# A nanobody against a PepSY domain-containing protein from Rhodospirillales

The surface this nanobody covers on its target, a PepSY domain-containing protein from Rhodospirillales, is made of strands with neighboring helices and loops. It offers a mix of hydrophobic side chains, hydrogen-bonding groups and charges. Nothing here is measured: the structures and the effects on binding all come from computational prediction.

Target sequence: MALSSERIEEVVAIASRGFAAGQPVKAVVQAVKEASPGLTVTGTFASIMAEDPYREEARFDLFLVDGSGHCWTITEKPESATGVVIAEHDEE

Starting nanobody: QLQLVESGGGLVQAGGSLRLSCTASGSADYMGWFRQGPGKEREFVAVINMDDGFSYYVDSVKGRFTISRDNAKNTLYLQMNSLKSEDTAVYYCAAATYETREWAYWGKGTRVTVSS

Backbone model:
């Protein structure tokens, strides 16, 4: 269930390639889902997130989420993570 | 323009419950609740992704508040249980779309007063 650093780097690489190709966040989320069976993946915009990201990239922020309880929790701990949020940055 | 109308606020005793509603004039991709207590800045309470139901909460309300939606009615809910005096605030509904990419639409607010 935990996300390894290798899995996190893979997610980041897929998302980075998608945004570099001009794909919208919905398409990037689909690409990550397809590469990461069993991982919960959702998309949003960095401007609407109220918490600091786990990883900040050029075109997006990555958040880790723990969905093991009754509600989703943003976590800083990959070992607790069951999913990710890909939050697209605003174009400047 | 997306219009948001909140309802359900009122006066309630500590330990009590209230359910807030917010009806939108059209669909949104994210909806959420914010609140502003007396003499305080507006603060985030909860958000839900209207497509997949992903949601998260500020720590102070986790386990007590539940955000939910009804897409057929373009309606957002906030079930507030185990209310405390510090939950006293005007509660605002907000919405974002993939086109606005930020919290661009706001309701006028509904007042919640929690008495001891």
């Amino acid at each position: 269930m935990a996300l390894s650093s290798e899995r996190i780097e893979e997610v980041v690489a897929i998302a980075s390639r998608g945004f570099a190709a001009g794909q919208p966040v919905k398409a990037v989320v689909q690409a990550v889902k397809e590469a990461s069976p069993g991982l919960t993946v959702t998309g949003t915009f960095a401007s609407i997130m109220a918490e600091d990201p786990y990883r900040e990239e050029a075109r997006f922020d990555l958040f880790l989420v723990d969905g093991s309880g009754h509600c989703w929790t943003i976590t800083e701990k990959p070992e607790s993570a069951t999913g990710v949020v890909i939050a697209e940055h605003d174009e400047e | 323009q997306l219009q948001l109308v909140e309802s359900g606020g009122g006066l309630v005793q500590a330990g009590g419950s209230l359910r807030l509603s917010c009806t939108a004039s059209g669909s949104a991709d994210y909806m959420g609740w914010f609140r502003q207590g007396p003499g305080k800045e507006r603060e985030f309470v909860a958000v839900i992704n209207m497509d997949d139901g992903f949601s998260y909460y500020v720590d102070s309300v986790k386990g007590r508040f539940t955000i939910s939606r009804d897409n057929a009615k373009n309606t957002l809910y906030l079930q507030m249980n185990s209310l405390k005096s510090e939950d006293t605030a005007v509660y605002y509904c907000a919405a974002a779309t993939y086109e606005t990419r930020e919290w661009a639409y706001w309701g006028k607010g509904t007042r919640v007063t929690v008495s001891s």

Numbering runs sequentially along each chain and follows no antibody scheme. Replacements are always in the binder, and each variant is built on and compared with the reference, meaning the best design so far.

## The target's strand and adjoining helix

The first variant is D52Y+S55Y, and in the model it appears to impair binding. In the starting design, binder D52 hydrogen-bonds to target T42, while binder S55 only grazes target W72. With both tyrosines present, the binder cannot be placed reliably. The loss of the aspartate or the added bulk could be responsible, and the starting design remains the reference.

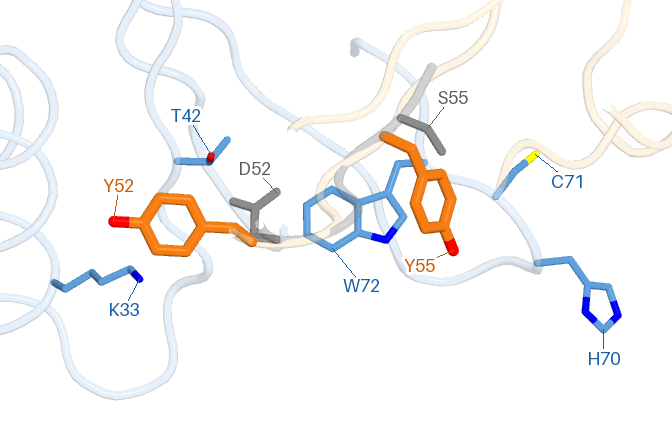
D52Y+S55Y near target T42, C71 and W72, with old side chains in gray, new ones in orange and target residues in blue. Throughout, dashed lines are the polar contacts of just the one model drawn; the text goes by what most predictions agree on, which may be fewer bonds.

Carrying W103E, the nanobody is predicted to be a weaker binder than the reference. Binder W103 rests against target I48 and hydrogen-bonds to its backbone, whereas the glutamate variant has no dependable pose. A charged group is plausibly a poor substitute for a broad ring on this hydrophobic spot.

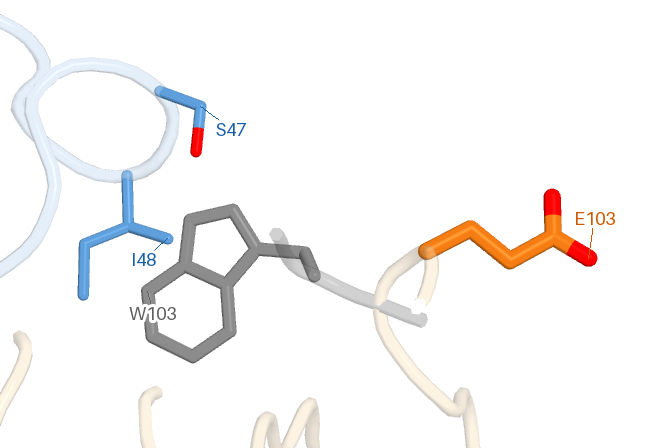
W103E laid onto the earlier design's pose, beside target S47 and I48.

The computed outcome of Y30E+E102R is a more stable complex. Binder Y30 lies against target G43, T44 and I48 and bonds to the G43 backbone. The glutamate instead hydrogen-bonds to target T44 and touches F45 and I48. Binder E102 hardly reaches the target, but arginine forms a salt bridge with target D90, which binder R101 gives up.

Binder D29 also gains contact with target F45, and binder N49 loses its bond to target T42. Either replacement could account for the gain, and both enter the new reference.

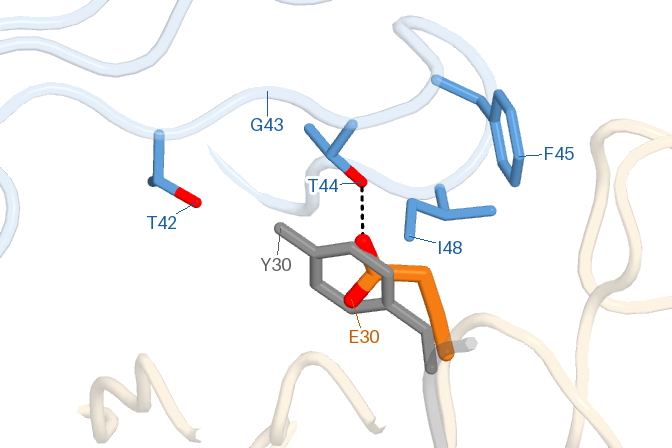
Y30E with target G43, T44, F45 and I48.

The N49D+Y98L+W103F variant is predicted to associate far more readily than the reference. Binder position 49 trades a bond to the target G43 backbone for a salt bridge with target K26 and a hydrogen bond to T42. Binder position 98 moves from target F45 to K26, while position 103 leaves target I48 for F45.

The pose shifts, and binder D29 and E30 also leave target F45 and form salt bridges with K26. Surrounding that positive lysine with carboxylates is a plausible source of the gain, though no single replacement can take the credit. All three are carried forward.

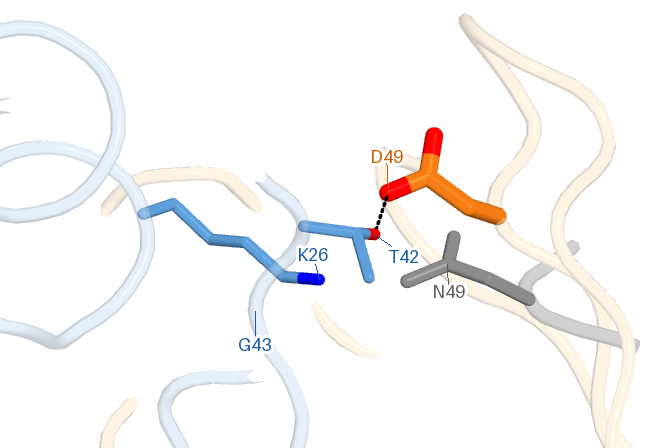
N49D with target K26, T42 and G43.

## Around target K26, F45 and the I48 to E51 stretch

The binder bearing E30Y+M50W+L98Y is expected to stick far less well than the reference. Tyrosine at 30 lies along target G43, T44 and F45, without the glutamate's salt bridge to K26 or hydrogen bond to T44. Binder Y98 touches target V25 as well as K26, and binder position 50 makes no lasting contact either way. Binder D29 also loses target K26, which suggests that disrupted charge pairing is the cost.

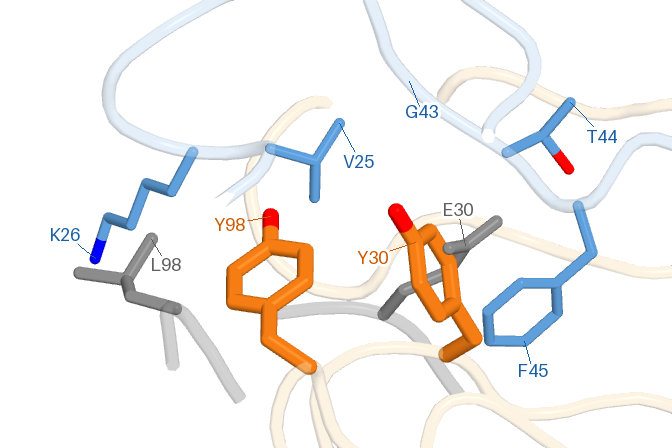
E30Y and L98Y with target V25, K26, T44 and F45.

Modeled next is Y56F, which appears to impair binding severely. Binder Y56 nestles against target I48, M49 and E51, hydrogen-bonding to E51 and the A50 backbone. Phenylalanine keeps the ring and lacks only the hydroxyl, yet no reliable pose emerges. Since this is a lone replacement, it points strongly to the importance of the hydroxyl's bonds.

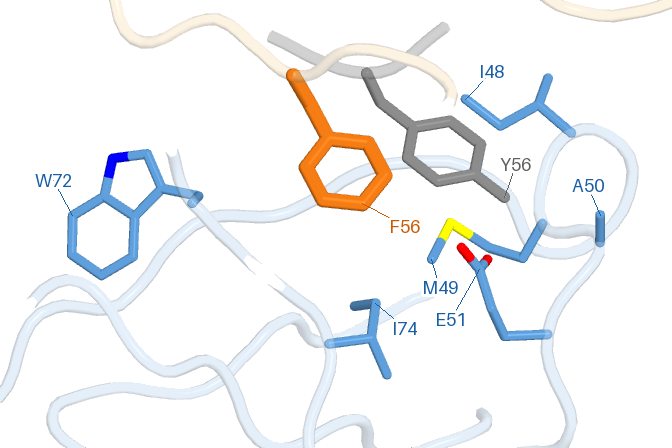
Y56F with target I48, M49, A50 and E51.

With S55I+A96T, the prediction is a weaker binder than the reference. Binder position 55 has no persistent contact before or after, and position 96 touches target F45 as either residue. Elsewhere, the salt bridge from binder E30 to target K26 and the bond from binder D49 to target T42 disappear. These losses may outweigh the relief of a like-charge approach between binder R101 and target R59.

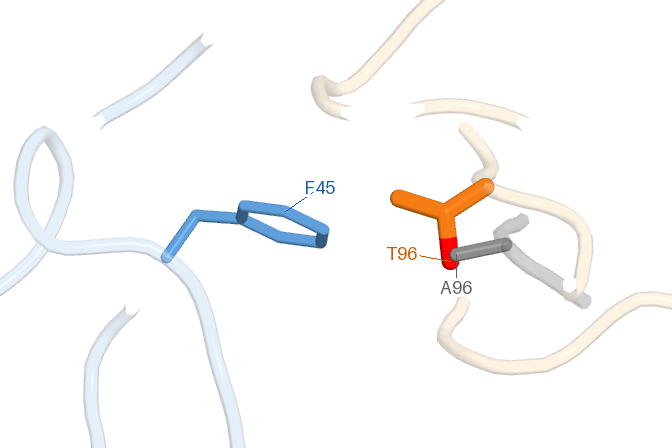
A96T beside target F45.

For F103T, the computed result is a greatly destabilized complex. Binder F103 sits against target F45, and with threonine the binder's placement becomes uncertain. A small polar side chain probably cannot reproduce the broad contact between two aromatic rings.

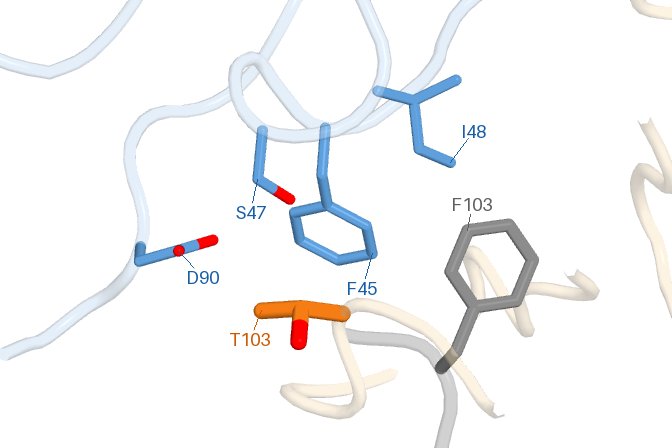
F103T with target F45, S47, I48 and D90.

The Y56N+L98A variant is expected to associate much less readily than the reference. It removes both the binder's tyrosine along target I48 to E51 and its leucine against target K26, leaving no trustworthy pose to inspect. Asparagine can hydrogen-bond but is probably too short to stand in for tyrosine, and the smaller alanine may add to the loss.

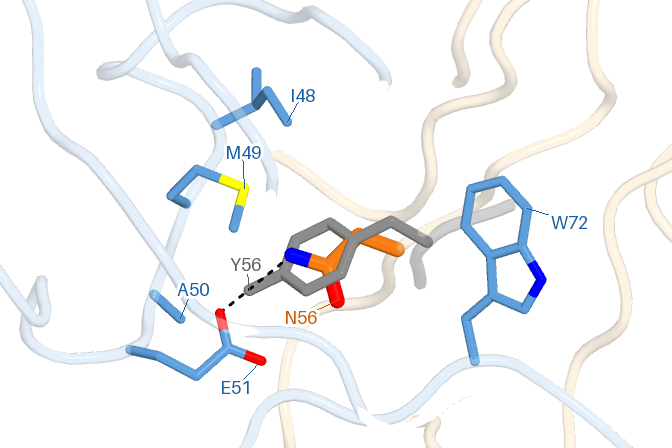
Y56N with target I48, M49, A50 and E51.

A binder bearing D49P+F54V+F103G is predicted to hold the target far more poorly. In the reference, binder D49 pairs with target K26 and T42, binder F54 covers target T42, W72 and V85, and binder F103 meets target F45. The variant loses a charge and two rings at once and has no well-defined pose, so the damage cannot be apportioned.

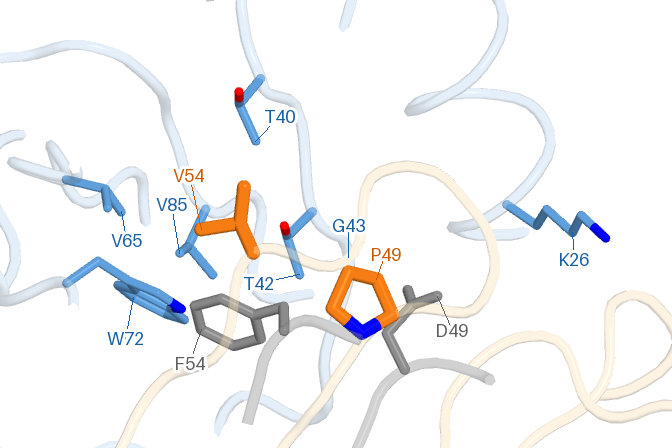
F54V and D49P with target K26, T42, W72 and V85.

When E30I+V47L+F103I is modeled, binding appears to suffer greatly. Isoleucine at 30 contacts target T44, F45 and I48 but cannot make the glutamate's polar bonds. Binder position 47 stays on target I48, and position 103 moves there from target F45.

The pose shifts, separating binder D29 from target K26 and bringing binder D59 near the like charge of target E51. New hydrophobic contacts, including binder L98 on target F45, apparently do not compensate.

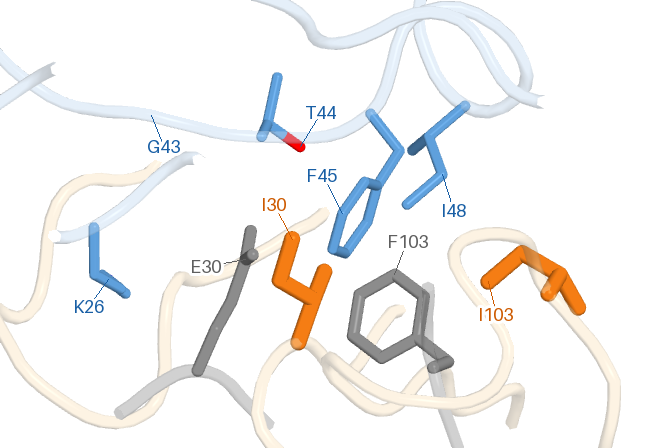
E30I and F103I with target K26, T44, F45 and I48.

## The binder's CDR3 loop and its surroundings

Carrying L98Y alone, the nanobody is predicted to be a much weaker binder. The tyrosine keeps the leucine's contact with target K26 and adds target P24, but binder D29 and E30 both lose their salt bridges to that lysine. The larger ring probably disturbs the neighboring charge pairs, which shows why an added contact has to be weighed against what changes around it.

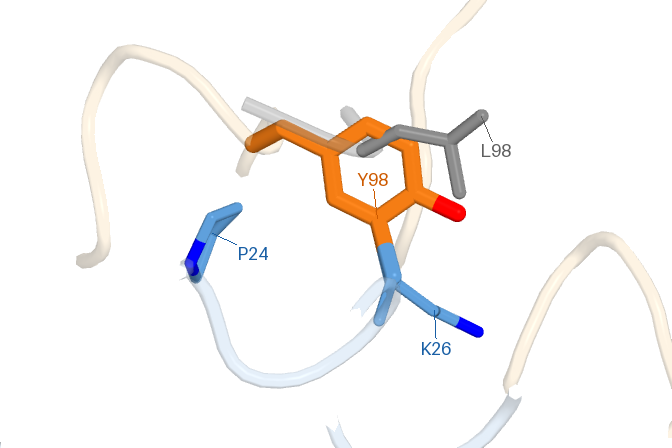
L98Y with target P24 and K26.

The modeled outcome of L98W+F103V is a far less stable complex. The reference has binder L98 on target K26 and binder F103 on target F45, while the variant cannot be positioned with confidence. Too much bulk at 98 and a missing ring at 103 would each fit the earlier results.

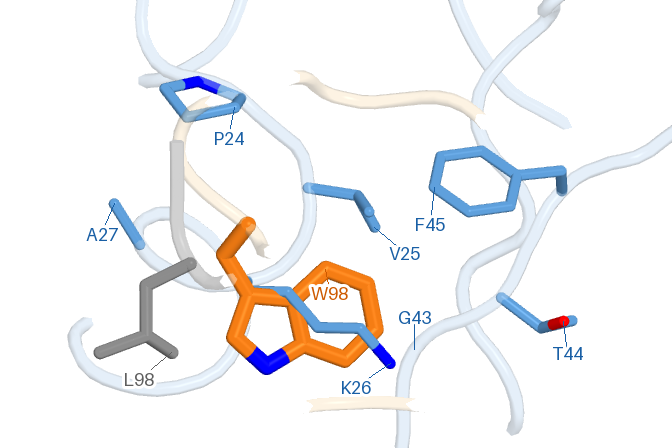
L98W laid onto the earlier design's pose, near target P24, V25, K26 and F45.

The T100S variant is predicted to associate more readily than the reference. Binder T100 only brushes target P24 and F45. Serine, one methyl group smaller, does the same and also skims target E88. These faint contacts do not explain the improvement. The variant becomes the new reference.

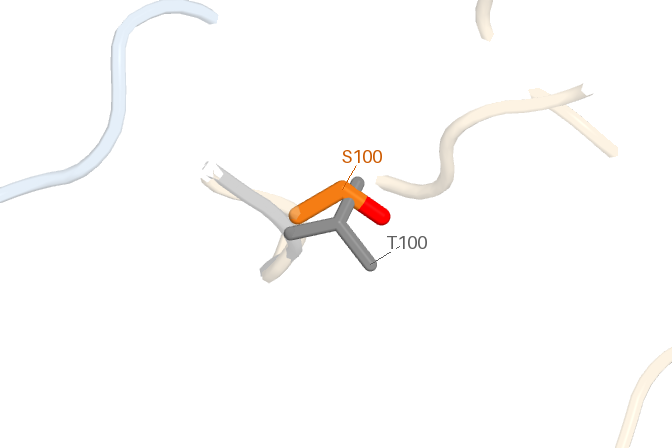
T100S, with no target residue close enough to be drawn.

The binder bearing R102L is expected to stick much less well than this reference. By this stage binder R102 is only in marginal contact with target F45 and D90, and leucine puts a nonpolar group against that aspartate. Binder R101 gains contact with target E88 but loses P24 and its bond to the Q23 backbone, and binder F34 comes off target I48. The arginine may therefore help through its charge or by supporting the loop's arrangement.

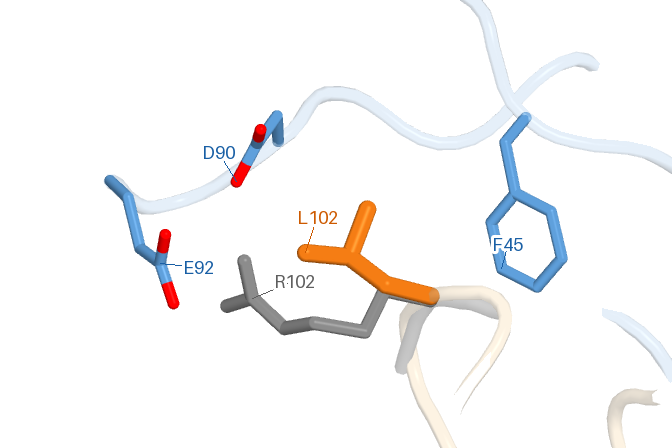
R102L with target F45, D90 and E92.

In the model, L98E+S100T appears to impair binding. Binder position 98 moves from target K26 to P24, and the restored threonine lacks even the serine's light contacts. Binder D51 gains a salt bridge to target K26, but binder E30 loses its own, and binder F34 leaves target I48. The new glutamate does not pair with the lysine, although undoing T100S may explain some or all of the decline.

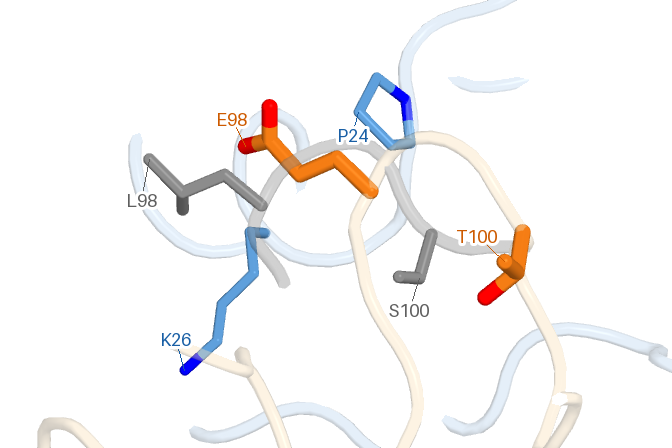
L98E+S100T with target P24 and K26.

With Y56W+S100Y, the nanobody is predicted to be a far weaker binder. No convincing pose remains to compare with binder Y56's bonds to target A50 and E51 or binder S100's glancing contacts. Tryptophan lacks the tyrosine hydroxyl, and a ring at 100 may crowd the loop, but the two effects cannot be separated.

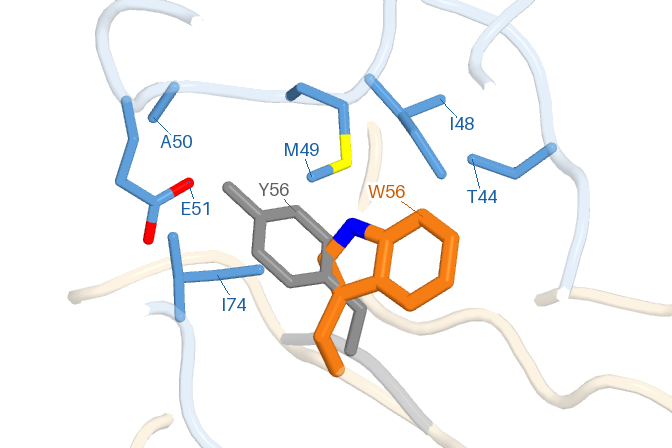
Y56W laid onto the earlier design's pose, near target I48, M49, A50 and E51.

## The whole interface

The best design overall carries Y30E+N49D+Y98L+T100S+E102R+W103F. It is predicted to bind far better than the starting nanobody, and its interface is modeled with confidence.

Final sequence: QLQLVESGGGLVQAGGSLRLSCTASGSADEMGWFRQGPGKEREFVAVIDMDDGFSYYVDSVKGRFTISRDNAKNTLYLQMNSLKSEDTAVYYCAAATLESRRFAYWGKGTRVTVSS

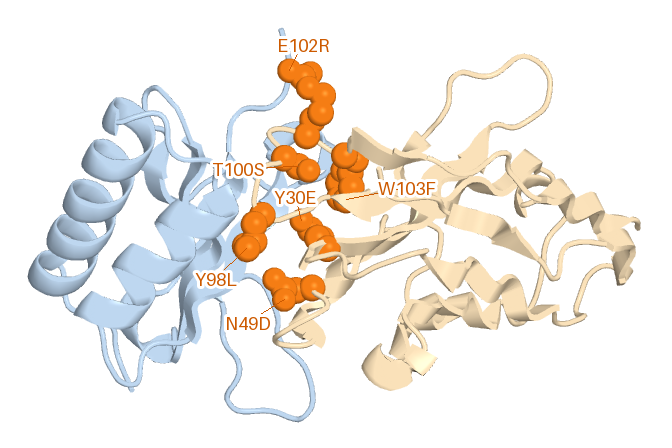
The final complex, with the target in pale blue, the binder in pale orange and side chains that differ from the start as orange spheres.

The predictions favor a binder that surrounds target K26 with acidic side chains, here D29, E30 and D49, with a leucine alongside at 98. Hydrogen bonds tie this region to the target's strand, from binder E30 to target T44 and from binder D49 and D52 to target T42.

They also favor tyrosine at binder 56, with its hydroxyl available to target A50 and E51, and phenylalanine at binder 103 against target F45. Single replacements support both. Binder F54 over target W72 and V85, and binder F34, F44 and V47 around target I48, supply further hydrophobic contact, though none is tested alone. In CDR3, the favored residues are a small serine at 100 and arginine at 102, flanking binder R101, which reaches target E88 and the G22 and Q23 backbone.

The changes to avoid, according to the predictions, are removing the hydroxyl at binder 56, giving up the ring at 103, putting a bulky aromatic at 98 or leucine at 102, and trading the salt bridges around target K26 for extra hydrophobic contact.